Mutating a nanobody against a RelE/ParE family toxin

The target is a type II toxin-antitoxin system RelE/ParE family toxin from Bacteroidota.

Target sequence: MEKVVKKVIYSSKFFNDLQTIYLYGYEALGSTIADIFQEKILHLTYGLSYQSYLYPECRHLATKTQIYRNIILDDYLIIYRIKSTKIKVLRVLHGSRKIKTIKAVKKIKTK

Starting nanobody, numbered sequentially along its chain: EVQLVESGGGLVQAGGSLRLSCVASGITIKGVAMAWYRQPPGNERDWVATISRTLPIEADSVKGRFTVSRDNAKNTLYLQMNSLEPEDTATYYCWDWRHQIWGQGTLVTVSS

The predicted pose of the binder on its target:
């Protein structure tokens, strides 16, 4: 069986989110734990190249083809989008964020 | 003293190439997540590329044109920029995730 491997790309908003999360973790738990959490997020997202359909649809971004999905890690949602040849990692948000903020993810450019 | 010093910026015509360097002193960058950001004139600082402890990752808008890398022996982070466009005009900053520090920035101007 031939596996389809898709290119993983990242939005700048994702890395802005990640910077905020890192700082928060650094202040609360110290640099060692913040480093580990950051690297875990990056490895999980990079692994989407071969397991993008493993994770559930993002419930606030429902579509007929279920292209918006999320990895749930602790209280965070890592939101990504599946396209024919690419996976785009869009945001990493605390799960309690307002629905409006989550729905705005659809406006992130796919370039 | 801990600092990051960027260099390699300048004026270049569209389609050209530049290689930016970020030399770290007072810390080692081996095993540390590092990043490049850029701030276009009159705009917010925007992510360009990250090199994690294990993975290089570039923004989609620059992927295929820019490559982030590191030379641990020289304690230096690099950004190789090819096929430059006027929209790439910005001050480019090096960022150290572990120590939460920015470099001073290096200006890249791409003329049409």
């Amino acid at each position: 069986m031939e596996k389809v491997v898709k290119k993983v790309i990242y939005s700048s908003k994702f890395f802005n989110d990640l910077q905020t999360i890192y700082l928060y973790g650094y202040e609360a738990l110290g640099s060692t734990i913040a480093d580990i959490f950051q690297e875990k997020i990056l490895h999980l997202t990079y692994g989407l190249s071969y397991q993008s359909y493993l994770y559930p649809e993002c419930r606030h971004l429902a579509t007929k083809t279920q292209i918006y999905r999320n990895i749930i890690l602790d209280d965070y949602l890592i939101i990504y989008r599946i396209k024919s040849t690419k996976i785009k990692v869009l945001r990493v948000l605390h799960g309690s964020r307002k629905i409006k903020t989550i729905k705005a993810v659809k406006k992130i450019k796919t370039k | 003293e801990v600092q990051l010093v960027e260099s390699g910026g300048g004026l270049v015509q569209a389609g050209g190439s530049l290689r930016l360097s970020c030399v770290a002193s007072g810390i080692t960058i081996k095993g540390v997540a590092m990043a490049w950001y850029r701030q276009p004139p009159g705009n917010e600082r925007d992510w360009v590329a990250t090199i994690s402890r294990t993975l290089p990752i570039e923004a989609d808008s620059v992927k295929g044109r820019f490559t982030v890398s590191r030379d641990n022996a020289k304690n230096t982070l690099y950004l190789q920029m090819n096929s430059l466009e006027p929209e790439d005009t910005a001050t480019y900053y090096c960022w150290d995730w572990r120590h939460q520090i920015w470099g001073q920035g290096t200006l890249v101007t791409v003329s049409s």

All structures and binding effects described here are computed, and none has been measured.

Round 1. The starting nanobody is the incumbent, the best design so far. What does I57D do in its CDR2?

Prediction: Binding is reduced. The binder's Ile57 rests against the target's Tyr10 and Phe15, whereas the aspartate variant cannot be placed on the target with confidence. These aromatic rings probably need a nonpolar partner, since burying a carboxylate against them means stripping away its water with little in return.

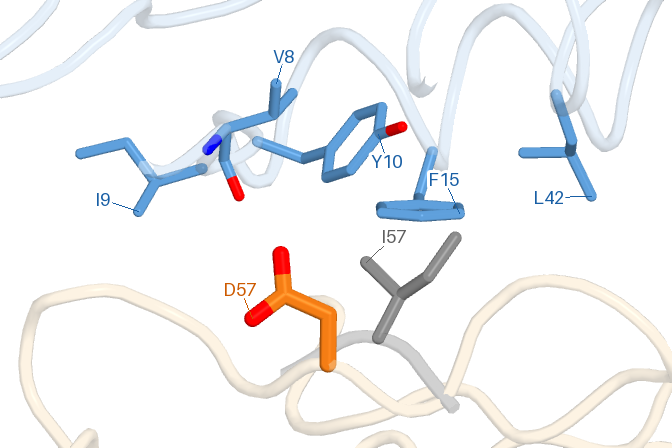
I57D near the target's Val8, Ile9, Tyr10, Phe15 and Leu42, with the old side chain gray, the new one orange and target residues blue. In every panel, a dashed line is a polar contact in that particular model; the description keeps to bonds found in a majority of the models.

Round 2. How does R53F, also in CDR2, compare with the incumbent?

Prediction: Affinity is lower. The binder's Arg53 lies against the target's Glu39 and hydrogen-bonds to it through the backbone. Phenylalanine yields no reliable model of the complex, so the cause is uncertain, but a rigid ring may fit poorly here.

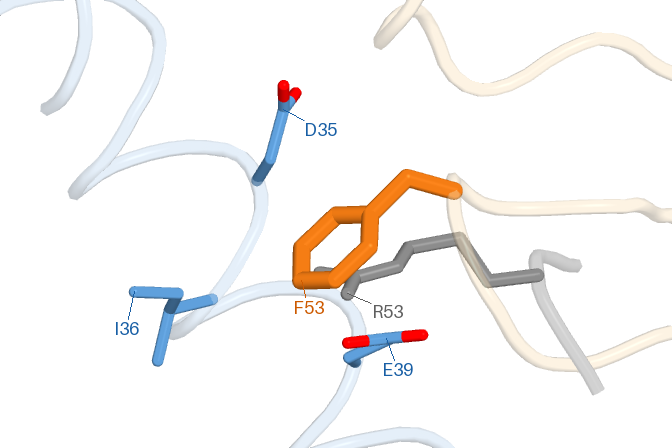
R53F with the target's Asp35, Ile36 and Glu39.

Round 3. What happens with R53Y at the same position?

Prediction: Again, predicted binding is reduced. Tyrosine adds a hydroxyl that could in principle bond to the target's Glu39, yet no dependable binding arrangement emerges. The ring it shares with phenylalanine is the likely difficulty.

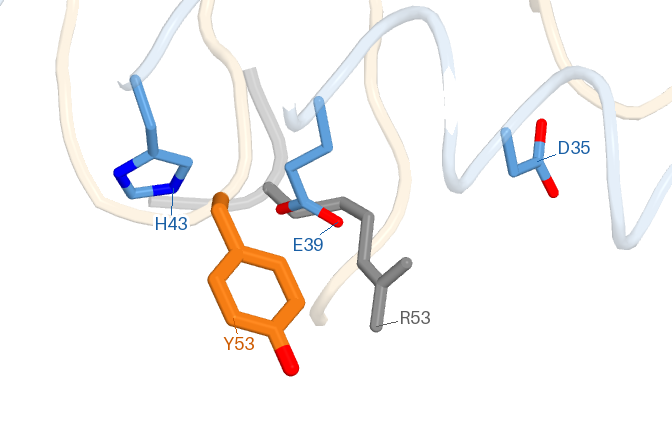
R53Y with the target's Asp35, Glu39 and His43.

Round 4. What about R53K?

Prediction: Affinity is about the same, and the incumbent stays. Lysine is long, flexible and positive like arginine, and it retains both the backbone hydrogen bond and the packing with the target's Glu39.

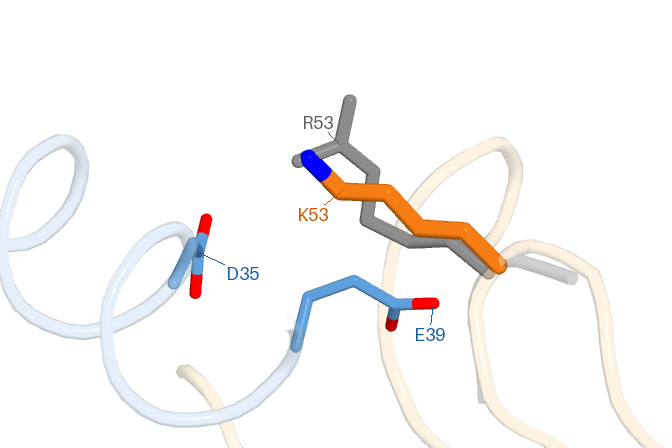
R53K beside the target's Asp35 and Glu39.

Round 5. In CDR3, what is the effect of W97F?

Prediction: Binding is improved, making this the new incumbent. The binder's Trp97 touches the target's Leu18, Gln19, Tyr22 and Gln38, with a backbone hydrogen bond to Tyr22. Phe97 gives up Tyr22 and keeps the rest.

Elsewhere, the binder's Arg98 takes over from its Gln100 in packing against Tyr22. In the framework, Tyr37 gains a hydrogen bond to the target's Gln19, and Asp60 forms a salt bridge with the target's Lys7. The smaller ring may let the whole nanobody settle more comfortably.

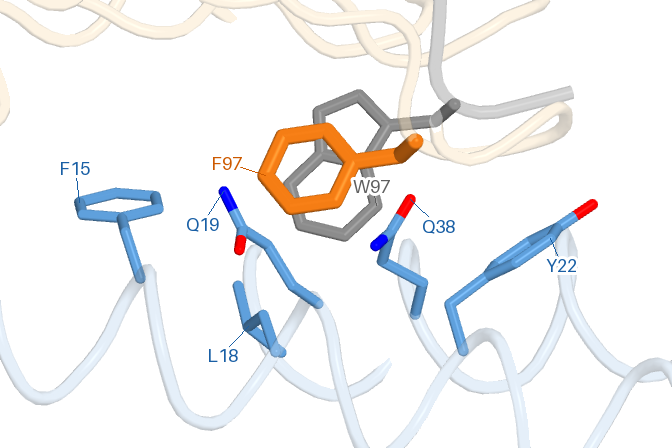
W97F among the target's Phe15, Leu18, Gln19, Tyr22 and Gln38.

Round 6. With Phe97 in place, how does the CDR2 mutation S52M fare?

Prediction: Affinity is much lower. The binder's Ser52 hydrogen-bonds to the target's Glu39, and with methionine the complex is no longer modelled with confidence. Methionine has no hydroxyl to offer the carboxylate and probably needs more room than is available.

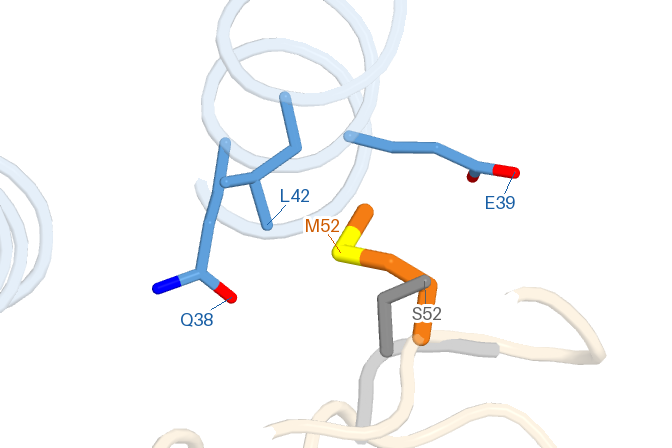
S52M with the target's Gln38, Glu39 and Leu42.

Round 7. What does S52P do?

Prediction: Binding is greatly reduced, with no trustworthy placement on the target. Proline is compact, but it cannot donate serine's hydrogen bond to the target's Glu39, and its ring may distort the loop. Small size alone appears insufficient.

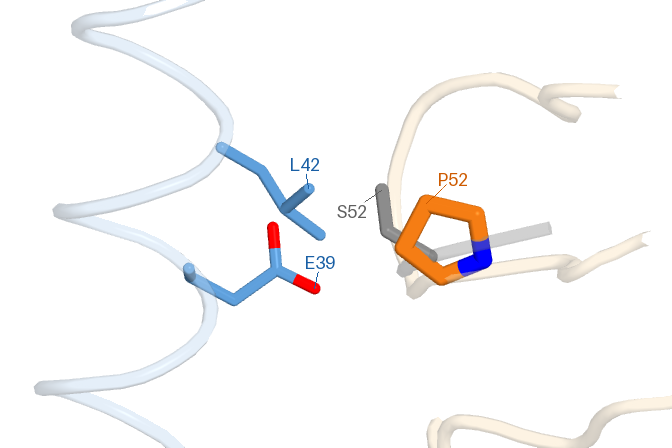
S52P near the target's Glu39 and Leu42.

Round 8. What does R53K do now that the incumbent carries Phe97?

Prediction: Binding is essentially unchanged, so the mutation is not kept. Lys53 preserves the backbone hydrogen bond to the target's Glu39 but this time lacks arginine's packing against it, suggesting that this packing contributes little.

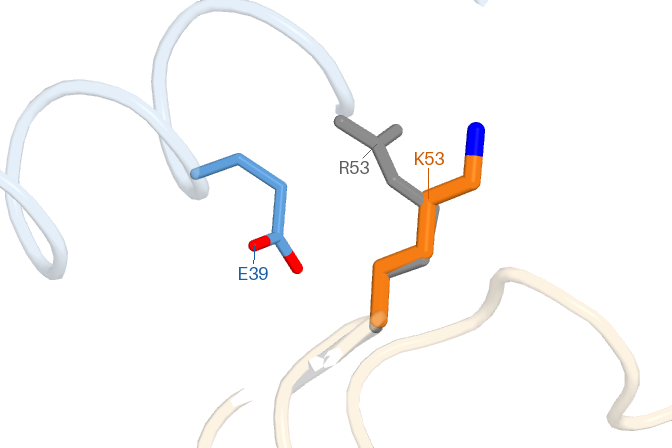
R53K beside the target's Glu39.

Round 9. Back in CDR3, what follows from W95S?

Prediction: Affinity is far lower. The binder's Trp95 lays its broad ring against the target's Gln19, while the serine variant gives no convincing complex. Serine covers much less surface and may also leave the neighboring binder residues unsupported.

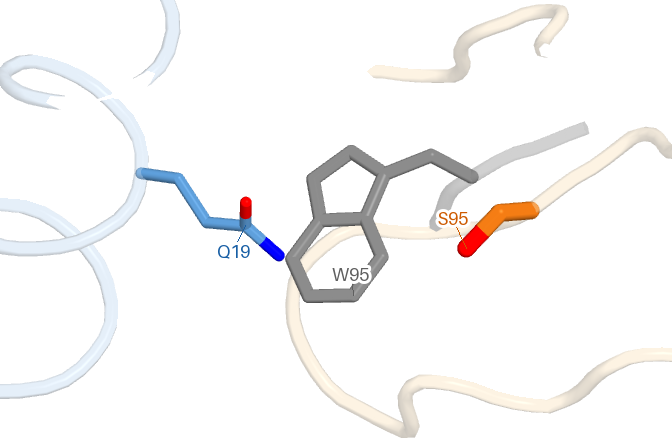
W95S with the target's Gln19.

Round 10. How does R53M compare?

Prediction: Affinity is higher, and the incumbent now carries Met53 as well as Phe97. Methionine keeps arginine's backbone hydrogen bond and packing with the target's Glu39. The new contacts arise elsewhere: the backbones of the binder's Trp47 and Thr54 hydrogen-bond to the target's Ser12 and Glu39 respectively, and the binder's Leu55 meets the target's Leu42.

Arg53 had no salt bridge to lose, despite its acidic neighbor. A neutral, nonaromatic side chain may let CDR2 seat better.

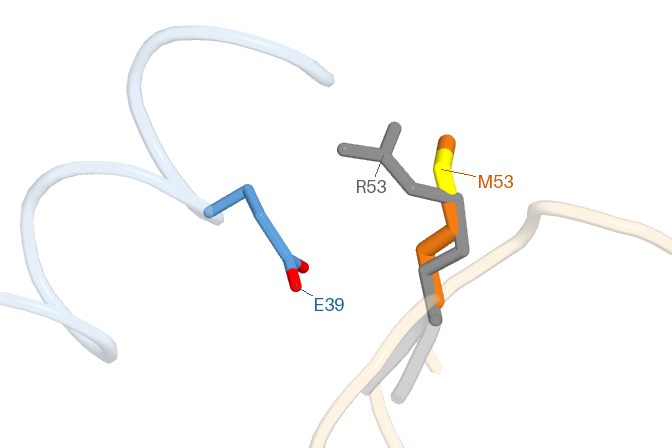
R53M beside the target's Glu39.

Round 11. What is the effect of P56I, further along CDR2?

Prediction: Binding is improved, and Ile56 joins the incumbent. Neither proline nor isoleucine touches the target consistently, and the binder's Thr54 loses its backbone hydrogen bond to the target's Glu39. The contacts do not explain this gain, though removing proline's backbone constraint could help the loop.

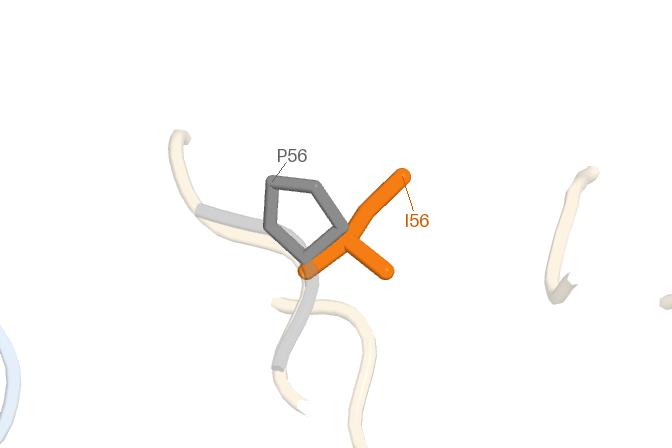
P56I, with no target residue close enough to be drawn.

Round 12. How does W95Q fare in this incumbent?

Prediction: Binding is sharply reduced. The binder's Gln95 only grazes the target's Gln19, against which tryptophan packed. The binder's Tyr37 also loses its hydrogen bond to Gln19, and its Asp46 and Trp47 lose contacts with the target's Ser12.

Thr54 of the binder regains its backbone bond to the target's Glu39, and Asp60 packs against the target's Lys7, but these evidently do not compensate. Taken with the serine result, this suggests that the large ring supports a wider part of the interface.

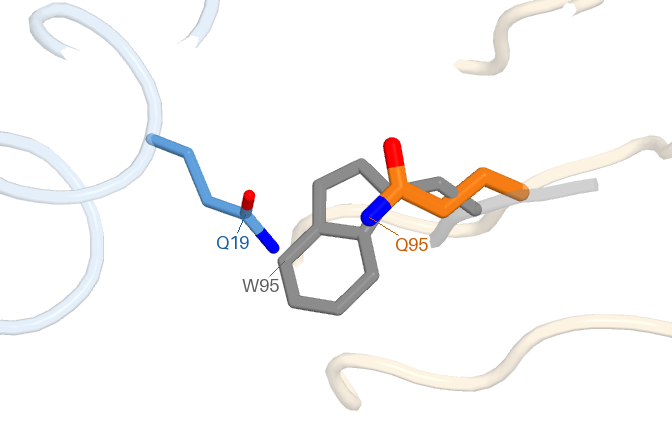
W95Q with the target's Gln19.

Round 13. What does R98T do in CDR3?

Prediction: Affinity is lower. The binder's Arg98 lies against the target's Tyr22 and Ser31 and forms a salt bridge with its Asp35. Thr98 still packs on Tyr22 and hydrogen-bonds to Tyr22 and Asp35, but loses Ser31 and the salt bridge. The binder's Met53 also gains contact with Asp35, and its Thr54 a backbone bond to the target's Glu39. These additions apparently cannot replace a long, positive side chain.

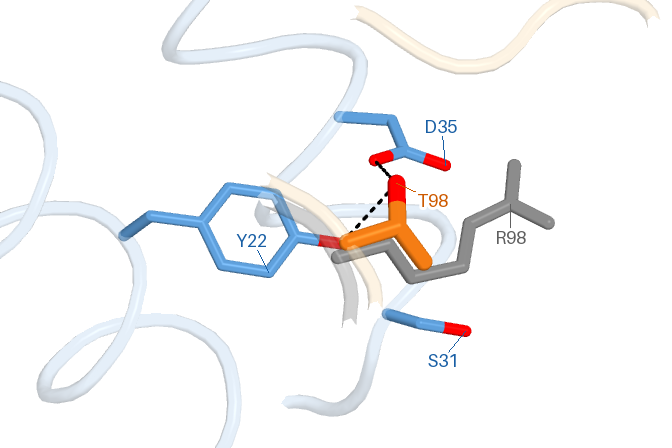
R98T with the target's Tyr22, Ser31 and Asp35.

Round 14. What happens with M53A?

Prediction: There is little change in predicted affinity, and Met53 stays. Alanine loses the packing against the target's Glu39 while keeping the backbone hydrogen bond. The backbone thus seems to do the main work here, and methionine's earlier advantage may have come mostly from removing arginine.

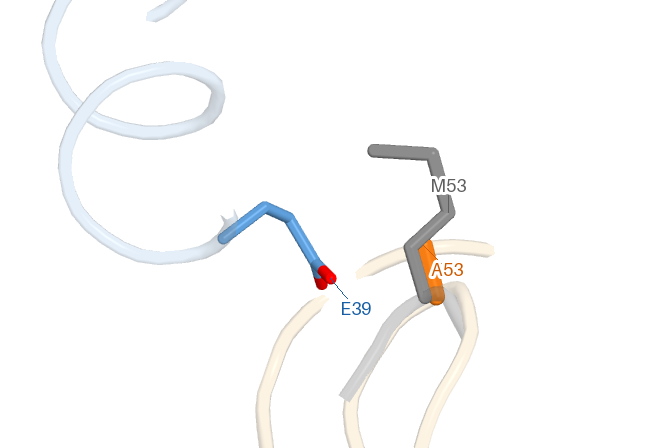
M53A beside the target's Glu39.

Round 15. How does R98K compare with the incumbent?

Prediction: Binding is about unchanged, so Arg98 is retained. Lysine packs against the target's Tyr22 but loses the Ser31 contact and the Asp35 salt bridge. That bridge therefore looks dispensable. What separates arginine and lysine from threonine may be their length or their positive charge near an acidic surface.

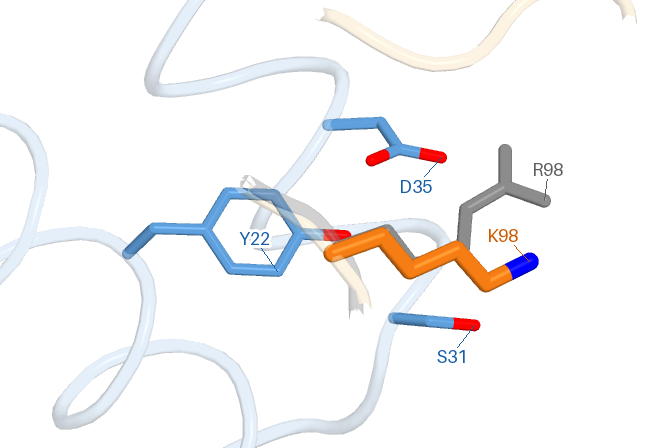
R98K with the target's Tyr22, Ser31 and Asp35.

Round 16. What is the outcome of S52R in CDR2?

Prediction: Affinity is much lower, and the model gives no reliable complex. Arginine could in principle pair with the target's Glu39, but it is far longer than the serine that hydrogen-bonds there. Alongside methionine and proline, it points to a site that needs a small hydrogen-bond donor.

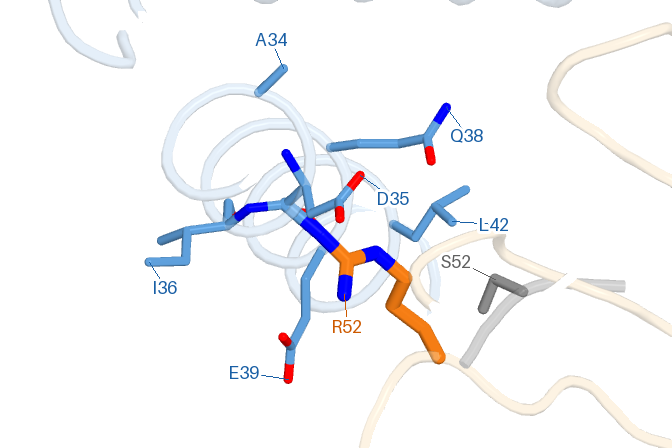
S52R among the target's Ala34, Asp35, Ile36, Gln38, Glu39 and Leu42.

The best design overall combines W97F, R53M and P56I. Its predicted binding is greatly improved over the start, and its interface is modelled with confidence.

Final sequence: EVQLVESGGGLVQAGGSLRLSCVASGITIKGVAMAWYRQPPGNERDWVATISMTLIIEADSVKGRFTVSRDNAKNTLYLQMNSLEPEDTATYYCWDFRHQIWGQGTLVTVSS

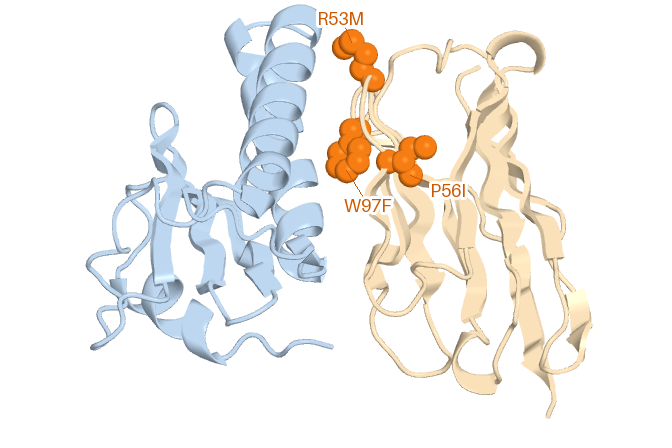
The final complex, with the target pale blue, the binder pale orange and side chains that differ from the start as orange spheres.

What does this target want from a binder? In CDR2, the predictions favor serine at 52, bonded to the target's helical Glu39, and a neutral, nonaromatic residue such as methionine or alanine at 53, whose backbone bonds to the same glutamate. They favor isoleucine over proline at 56 and a nonpolar side chain at 57 against the target's Tyr10 and Phe15. In CDR3, they favor tryptophan at 95 against the target's Gln19, the smaller phenylalanine at 97 among its Leu18, Gln19 and Gln38, and arginine or lysine at 98 beside its Tyr22.

Other binder residues contribute modelled contacts but were never varied. Thr54 and Leu55 meet the target helix running from Glu39 to Tyr46. In the framework, Tyr37 bonds to the target's Phe15, Asn16 and Gln19, Asp46 and Trp47 engage its Ser12, and Asp60 pairs with its Lys7 and Lys86.

The predictions argue against bulky residues or proline at binder position 52, aromatic rings at 53, aspartate at 57, smaller polar replacements at 95 and threonine at 98.